# Editing an antibody Fv against a small CPxCG-related zinc finger protein

The target was a small CPxCG-related zinc finger protein from Syntrophomonadaceae, possibly a single domain of it.

Target sequence: MAISDDLAYELAYLSANGLDLEWSDMVCPDCGSKLTVIAVNDNRVPDFEVVICPVCEAQVKRIRADIGYRIAEIKTSAP

Starting Fv, with VH and VL each numbered sequentially: VH: EVKLVESGPELKKPGETVKISCKASGFTITDHDMNWVKQAPGKGLKWMGWINARTGKPTYADDFKGRFAFSLETSASTAYLQINNLKNEDTATYFCARVSVEDGAMVYWGQGTTLTVSS VL: DIVMTQAPATLSVTPGDRVSLSCRASQSVYKQLYWYQQKSHESPRLLLKYISQLASGIPSRFSGSGSGSDFTLTINSVEPEDVGMYYCQNTWDEPETFGGGTKLEIK

Modelled complex:
Amino acid sequence: MAISDDLAYELAYLSANGLDLEWSDMVCPDCGSKLTVIAVNDNRVPDFEVVICPVCEAQVKRIRADIGYRIAEIKTSAP
Amino acid sequence: EVKLVESGPELKKPGETVKISCKASGFTITDHDMNWVKQAPGKGLKWMGWINARTGKPTYADDFKGRFAFSLETSASTAYLQINNLKNEDTATYFCARVSVEDGAMVYWGQGTTLTVSS
Amino acid sequence: DIVMTQAPATLSVTPGDRVSLSCRASQSVYKQLYWYQQKSHESPRLLLKYISQLASGIPSRFSGSGSGSDFTLTINSVEPEDVGMYYCQNTWDEPETFGGGTKLEIK
């Protein structure tokens, strides 16, 4: 599993409470870490967040995230 | 190997509808978002938007809100671009493209579908 | 929207020349700047990722530099096979806009 059990439970809780989850995969431009980012939206007032790499603290990308985002490092290669 | 194969050329009249397909192989289509890019004859590349592979939710650049629709048929490993109420300005080559996780960029491109809209 | 402006529109060169192609963003795109090459009748090919990192299989005569909103693609010694269009792309914010392109041609 690419994300921890704790994170998976939190995401399930957020979804069950009607929040919209938008998953994106990204690569940190500074350290090359592969990242899964989950934007959390209530779809009321648009807000934006800058994704910060949890490994090297680089600014990765600006995304829409009304409430906030969650992030996890993914390890192995993909096709 | 990752491959994207688009449907063949289309010749249409204004007001008609076209549906361009992009068949994926070498990966599971629900694991990777699909981007669409327009290139009018003699012009540059124009990003149209993308469809989220997990949710099937499309995102469109402003110029492509309205008459354009992205969709997925996961059982056929195929992404679709539909254009309703065709206009002469829709004449272009349309590419599907997938981001490579290793590069963070659109590395895998379809061969392009040429659409000609002629009154 | 972030506007990507490329210059020159056309660049006519002799093989062996060192050439530079400009790309400017209307606001900072940080390191989220990519370069693509498109040869006639082909799909685009990724050249450089994150401003300056060579994509797999790309010759070392291609290099990238710049930061923030001002970027340069350099071809150290142009080969005849380098003829085509070159596009920069912002992936910092949506829409992930392309520049208008620079056409590279041989005199």
């Amino acid at each position: 599993m690419a994300i921890s059990d704790d994170l998976a439970y939190e995401l399930a809780y957020l979804s069950a409470n009607g929040l919209d989850l938008e998953w994106s995969d990204m690569v940190c431009p500074d350290c090359g870490s592969k990242l899964t980012v989950i934007a959390v939206n209530d779809n009321r007032v648009p807000d934006f967040e800058v994704v910060i790499c949890p490994v090297c603290e680089a600014q990765v990308k600006r995304i829409r995230a009304d409430i906030g985002y969650r992030i996890a490092e993914i390890k192995t290669s993909a096709p | 190997e990752v491959k994207l194969v688009e449907s063949g050329p289309e010749l249409k009249k204004p007001g008609e509808t076209v549906k361009i397909s992009c068949k994926a192989s070498g990966f599971t289509i629900t694991d990777h978002d699909m981007n669409w890019v327009k290139q009018a004859p003699g012009k540059g590349l124009k990003w149209m938007g993308w469809i989220n592979a997990r949710t099937g939710k499309p995102t469109y650049a402003d110029d492509f809100k309205g008459r354009f629709a992205f969709s997925l048929e996961t059982s056929a490993s195929t992404a679709y671009l539909q254009i309703n109420n065709l206009k002469n300005e829709d004449t272009a080559t349309y590419f599907c493209a997938r981001v490579s996780v290793e590069d963070g960029a659109m590395v895998y491109w379809g061969q392009g579908t040429t659409l000609t809209v002629s009154s | 929207d972030i506007v990507m402006t490329q210059a020159p529109a056309t660049l006519s060169v002799t093989p062996g020349d060192r050439v530079s192609l400009s790309c400017r963003a209307s606001q900072s795109v940080y390191k989220q700047l990519y370069w693509y090459q498109q040869k006639s009748h082909e799909s685009p090919r990724l050249l450089l990722k994150y401003i300056s990192q060579l994509a797999s299989g790309i010759p070392s005569r291609f290099s990238g530099s710049g930061s923030g909103s001002d970027f340069t693609l350099t071809i150290n010694s142009v080969e005849p096979e380098d003829v085509g269009m070159y596009y920069c792309q912002n992936t910092w914010d949506e829409p992930e806009t392309f520049g208008g392109g620079t056409k590279l041609e041989i005199k």

All structures and changes in binding described here were predicted by computer, and none was measured at the bench.

## Round 1: VH A105G

VH A105G left the modelled interaction essentially unchanged. Neither alanine nor glycine at this CDR-H3 position made lasting contact with the target, so removing the methyl group took away nothing the target touched. Elsewhere, VH K57 lost its salt bridge to target D20, at no evident cost. The starting design remained the running best.

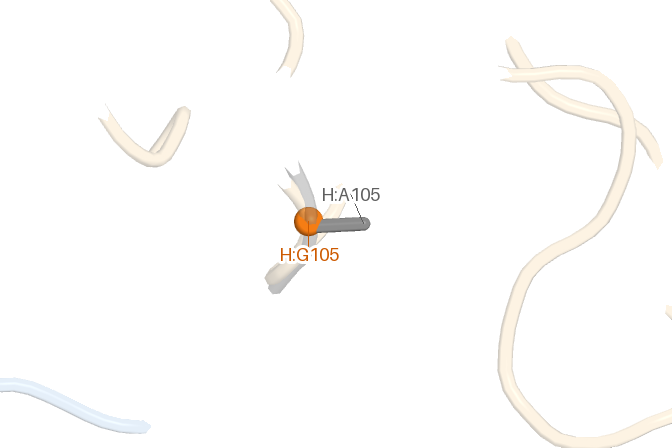
VH A105G, with the old side chain in gray and the new one in orange; target residues, blue in these close-ups, are too distant to appear here. In every panel, a dashed line is a polar contact in that particular model; some don't hold up in repeat predictions, and the text doesn't count them.

## Round 2: VH K57N + VL Q32M + VL E96R

The combination VH K57N + VL Q32M + VL E96R was computed to be unfavorable and was dropped. Beforehand, VH K57 in CDR-H2 had formed salt bridges with target D20 and E22, VL Q32 in CDR-L1 had hydrogen-bonded to the backbone of target V60, and VL E96 in CDR-L3 had paired with target K61.

The edited Fv could not be placed reliably on the target, so its contacts were unknown. Each edit had a plausible cost: asparagine lacks the lysine's charge, methionine lacks the glutamine's amide, and arginine would bring a positive charge up to target K61. Their separate effects could not be told apart.

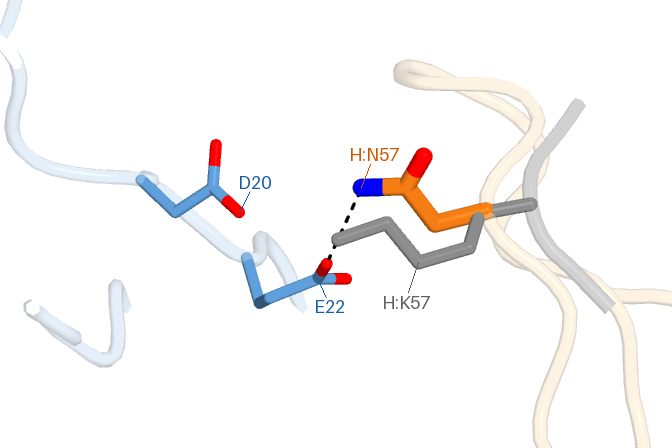
VH K57N beside target D20 and E22.

## Round 3: VL D93E

With VL D93E, the modelled interaction got stronger. The aspartate in CDR-L3 had both rested against target R62 and formed a salt bridge with it. Glutamate kept the salt bridge without the packing. Its extra methylene may have let the carboxylate meet the arginine at a more comfortable distance or angle, although the contacts alone did not establish this. The edit was carried forward in the new running best.

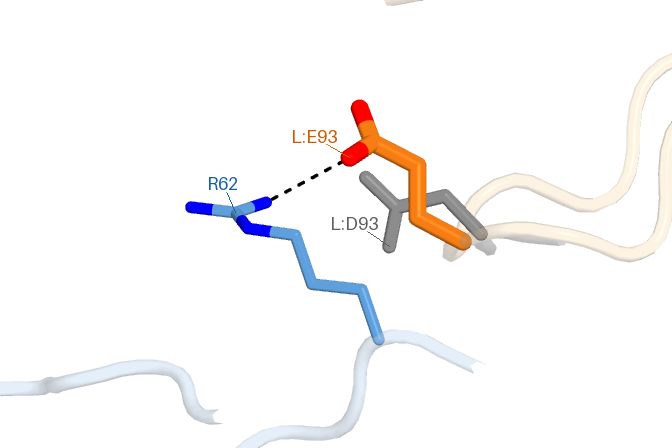
VL D93E beside target R62.

## Round 4: VH V101W + VL Y30Q + VL Q32W

VH V101W + VL Y30Q + VL Q32W made the modelled interaction much weaker, and the edits were discarded. In the running best, VH V101 in CDR-H3 lay against target K34. In CDR-L1, VL Y30 leaned on target Q59 and hydrogen-bonded to it, while VL Q32 bonded to the backbone of target V60.

No trustworthy binding geometry emerged for the variant. Two tryptophans may have crowded sites that had held smaller residues, and the loss of the tyrosine ring may have added to the cost, but no single edit could be blamed.

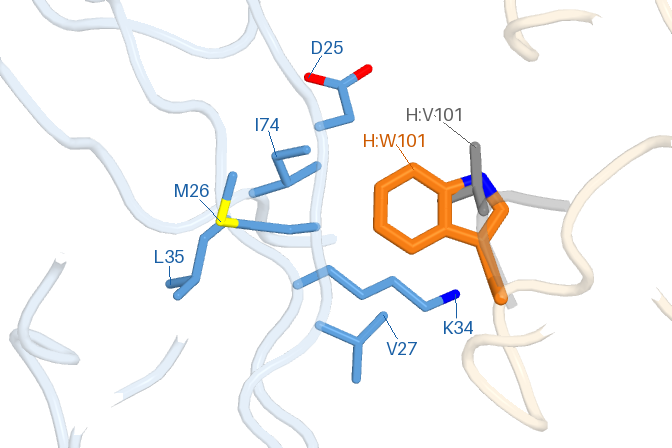
VH V101W among target D25, M26, V27, K34, L35 and I74.

## Round 5: VH R54F

On its own, VH R54F was computed to be unfavorable, so arginine stayed. This CDR-H2 arginine had lain against target W23, whereas phenylalanine found no stable contact with the target. The hydrogen bond that VH N52 made to target E22 in the running best also disappeared.

An aromatic ring might seem a natural partner for tryptophan, but arginine offers longer reach, flexibility and a flat cationic group that can sit against an indole. Those properties, on a target strand rich in acidic residues, probably made it the better fit.

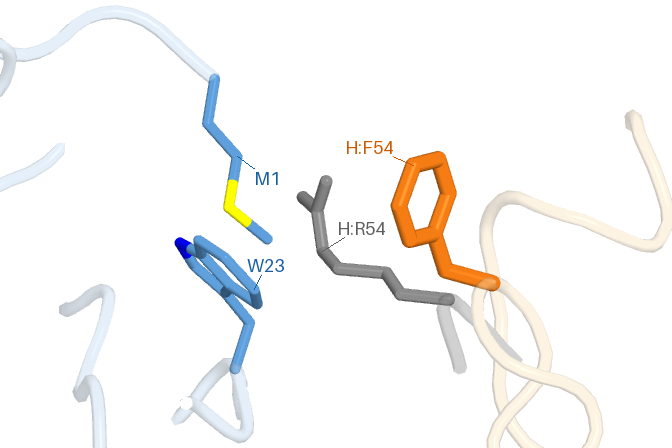
VH R54F with target M1 and W23.

## Round 6: VL K31R

The modelled interaction was about as strong with VL K31R as without it. Lysine in CDR-L1 had nestled against the target loop residues P29 and D30 and formed a salt bridge with D30. Arginine kept that bridge and the contact with P29, but no longer packed with D30, and the bond from VH N52 to target E22 was lost. Either cation appeared able to serve the aspartate. The running best kept its lysine.

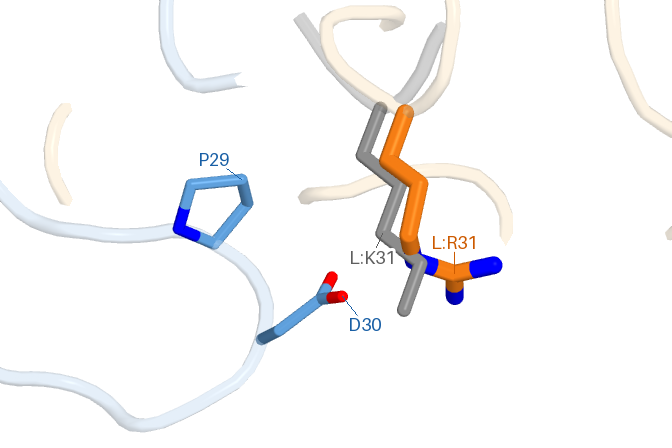
VL K31R beside target P29 and D30.

## Round 7: VH K57H + VH V101F + VL E93Y

Together, VH K57H + VH V101F + VL E93Y weakened the modelled interaction and were not kept. By this stage VH K57 only grazed target D20 and E22, while VH V101 rested on target K34 and VL E93 paired with target R62.

The prediction did not settle on a dependable arrangement for the edited complex. Tyrosine could not have reproduced the salt bridge to R62, phenylalanine added bulk to CDR-H3, and histidine is mostly uncharged at neutral pH. Any of these could have contributed.

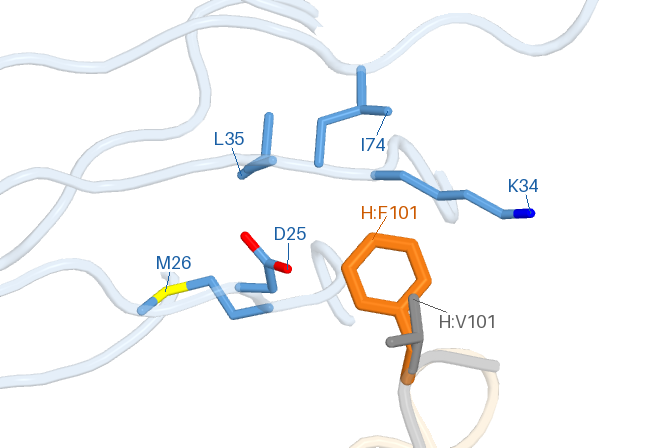
VH V101F among target D25, M26, K34, L35 and I74.

## Round 8: VH V101T

VH V101T was computed to be roughly neutral. Threonine has much the same shape as valine, with a hydroxyl in place of one methyl. The packing with target K34 gave way to faint contact with target V27 and K34, and VH N52 again lost its bond to target E22. The position thus seemed to tolerate a small polar residue without benefiting from it, and valine was retained.

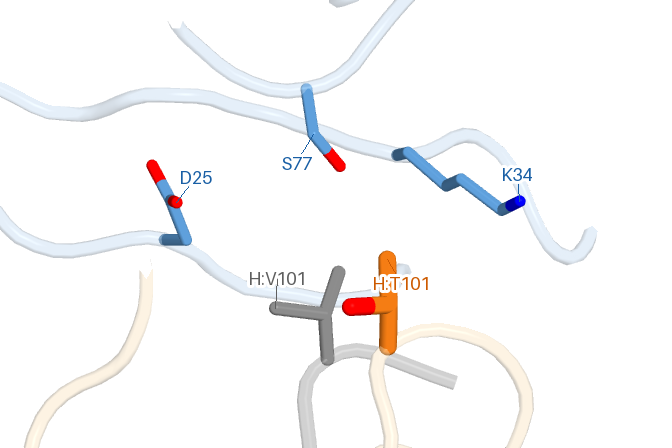
VH V101T near target D25, K34 and S77.

## Round 9: VL T91S

Little changed in the modelled interaction with VL T91S, and the running best stood. This CDR-L3 residue hydrogen-bonded to target K61 through its own backbone, so serine made the same bond as threonine, which probably explained the tolerance. The links from VH N52 to target E22 and from VH E102 to target K34 both dropped out without an appreciable penalty.

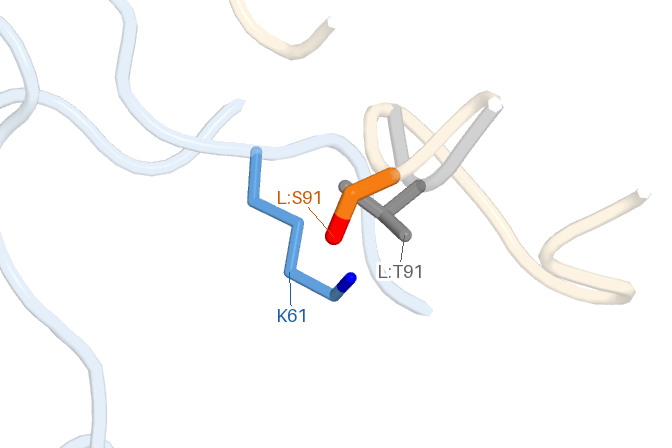
VL T91S beside target K61.

## Round 10: VL Y50V

VL Y50V came out neither favorable nor unfavorable in the computation and was not adopted. The CDR-L2 tyrosine had covered target V27 and P29 and hydrogen-bonded to the backbone of V27. The shorter valine reached only P29, and the bond between VH N52 and target E22 was absent too. Despite its apparently good fit, the tyrosine seemed to be dispensable.

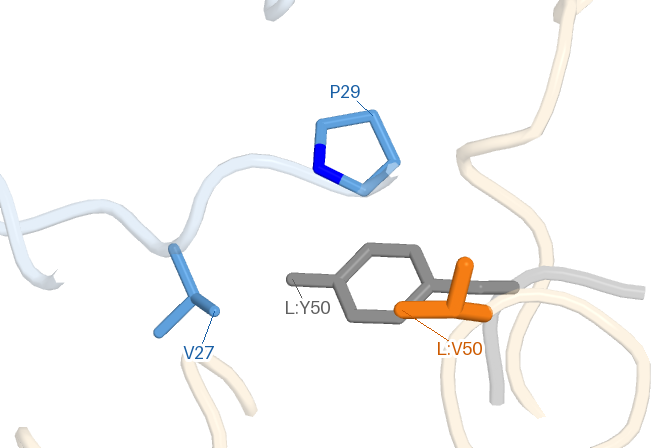
VL Y50V beside target V27 and P29.

## Round 11: VH V101I + VL Y30F + VL Y50K

The modelled interaction got weaker with VH V101I + VL Y30F + VL Y50K, and the set was rejected. Isoleucine at VH 101 sat against target K34 as valine had. Phenylalanine at VL 30 stayed against target Q59 but could not hydrogen-bond to it. Lysine at VL 50 touched target P29 while giving up the packing and the hydrogen bond with V27. VH N52 also let go of target E22.

The contacts did not clearly explain the decline, since similar losses around VL 50 and VH N52 had been harmless in round 10. A charge beside the nonpolar V27 and P29 was one possible cause, but it was never tested alone.

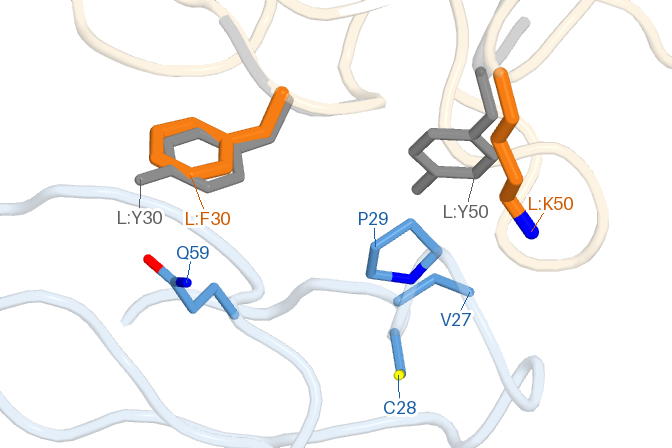
VL Y50K and VL Y30F with target V27, C28, P29 and Q59.

## Round 12: VL Y50S

With VL Y50S, the modelled interaction held about level. Like valine, serine kept contact with target P29 and lost both the packing and the backbone hydrogen bond with target V27. That a small polar residue and a small nonpolar one both sufficed suggested a permissive site. The running best was unchanged.

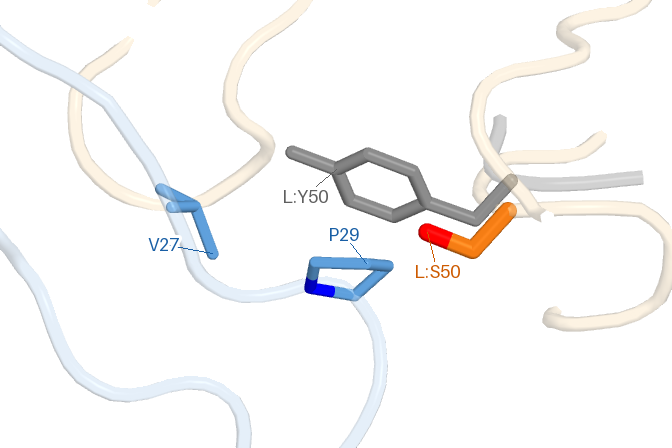
VL Y50S beside target V27 and P29.

## Round 13: VL Y30W

VL Y30W made no real difference to the modelled interaction, so tyrosine remained. Tryptophan lay against target Q59 as tyrosine had, but without the hydrogen bond. Either that bond was worth little or the larger ring made up for it.

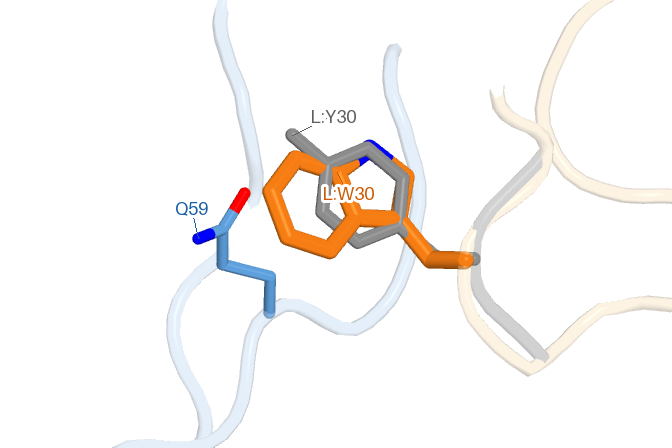
VL Y30W beside target Q59.

## Round 14: VH D31S + VH D103E + VL Y50F

VH D31S + VH D103E + VL Y50F was computed to be favorable, and all three edits entered the running best. VH 31 in CDR-H1 had no persistent target contact before or after. VH 103 in CDR-H3 went from none to a light touch on target V27. Phenylalanine at VL 50 kept the ring against target V27 and P29 while giving up the hydrogen bond to V27.

Nearby, VL Q53 gained a hydrogen bond to the backbone of target P29, while VH N52 lost its bond to target E22. Removing the tyrosine hydroxyl may have let CDR-L2 settle differently against the target, but the gain could not be assigned to any one edit.

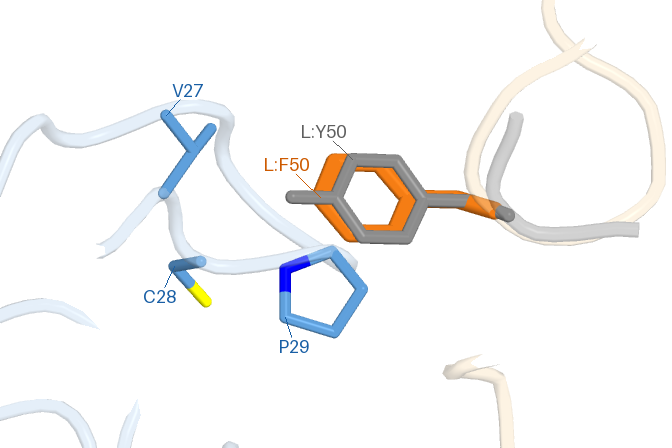
VL Y50F beside target V27, C28 and P29.

## Round 15: VH E102S + VH G104M + VL Q32M

The computed effect of VH E102S + VH G104M + VL Q32M was strongly unfavorable, and none of the edits was kept. In CDR-H3, serine at VH 102 gave up the salt bridge with target K34 and merely brushed target V27. Methionine at VH 104 pressed against target M26 and V27, where glycine had only skimmed V27. At VL 32, methionine traded the hydrogen bond to the backbone of target V60 for marginal contact with P29 and V60.

VL F50 also came off target V27, and VL Q53 lost its bond to target P29. The added bulk at VH 104 may have displaced CDR-L2, though the lost polar contacts could also have mattered. New hydrophobic contact did not make up for the losses.

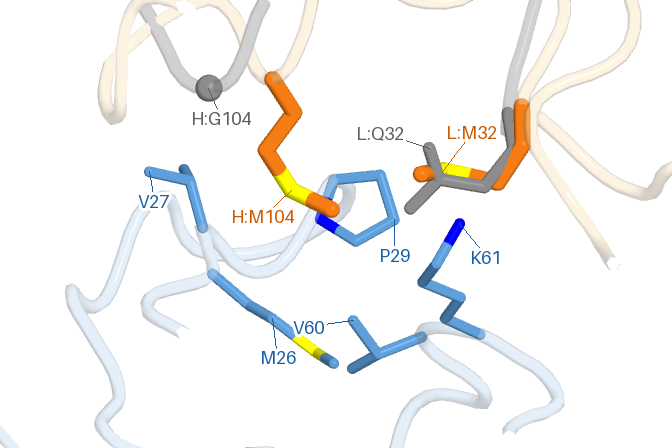
VL Q32M and VH G104M with target M26, V27, P29, V60 and K61.

## Round 16: VH M106E

VH M106E made the modelled interaction much stronger and was carried forward. Neither methionine nor glutamate at this CDR-H3 position had a sustained contact with the target. The difference appeared at VH V101, which now lay against target D25, M26 and V27 as well as K34.

The effect was therefore probably indirect. Position 106 sits near the base of the loop, and changing it may have repositioned CDR-H3 along the target strand. The contacts did not reveal why glutamate in particular would do this.

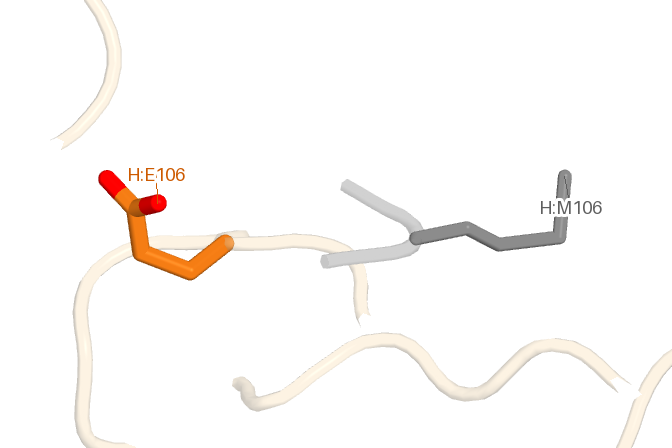
VH M106E, with the old binder laid onto the new pose and no target residue near enough to be drawn.

## The final design

The overall best design came from round 16 and carried VH D31S + VH D103E + VH M106E + VL Y50F + VL D93E. Its modelled interaction was much stronger than that of the starting Fv, and its interface was predicted with confidence.

Final sequence: VH: EVKLVESGPELKKPGETVKISCKASGFTITSHDMNWVKQAPGKGLKWMGWINARTGKPTYADDFKGRFAFSLETSASTAYLQINNLKNEDTATYFCARVSVEEGAEVYWGQGTTLTVSS VL: DIVMTQAPATLSVTPGDRVSLSCRASQSVYKQLYWYQQKSHESPRLLLKFISQLASGIPSRFSGSGSGSDFTLTINSVEPEDVGMYYCQNTWEEPETFGGGTKLEIK

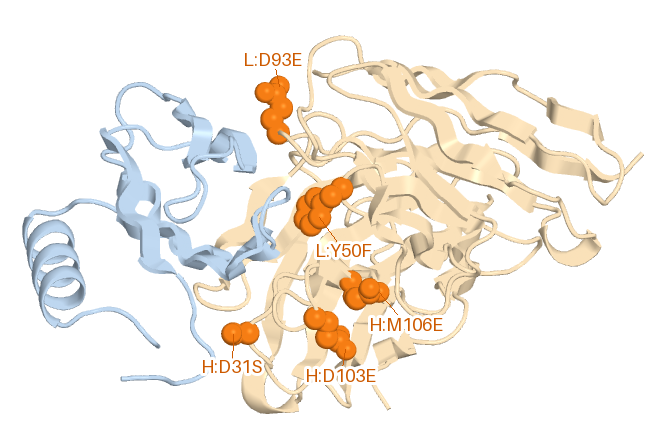
The final complex, with the target in pale blue, the binder in pale orange and the side chains that differ from the start as orange spheres.

## What the predictions favored against this target

Around target Q59 to R62, the predictions favored aromatic packing flanked by acids. VL W92, which was never edited, lay across target V50 and Q59 to R62 and shared a backbone-to-backbone hydrogen bond with R62. Target R62 paired with VL 93, where glutamate was preferred to aspartate, and target K61 paired with VL E96 and the backbone of VL 91, where threonine or serine served. Tyrosine or tryptophan at VL 30 suited target Q59. VL Q32 bonded to the backbone of target V60, and every round that replaced it was unfavorable, though always alongside other edits.

The target's acidic residues were met by cations: VH K57 at E22, VH R54 at D25, and lysine or arginine at VL 31 for D30. VH R54 also lay against target W23, whose backbone bonded to VH N52. At target V27 and P29, the final design had VL F50 with VL Q53 bonding nearby, although small neutral residues at VL 50 had been tolerated earlier.

In CDR-H3, the favored arrangement had a compact VH V101 against target D25 to V27 and K34, VH A105 against V27, and the backbone of VH E102 bonded to K34. The large gain from VH E106 suggested that residues supporting this loop deserve as much attention as those touching the target.

The clearest edit to avoid was phenylalanine at VH 54. On the weaker evidence of combined edits, the predictions also disfavored large aromatics at VH 101, bulk at VH 104, lysine at VL 50, and removing or reversing the negative charges at VL 93 and VL 96.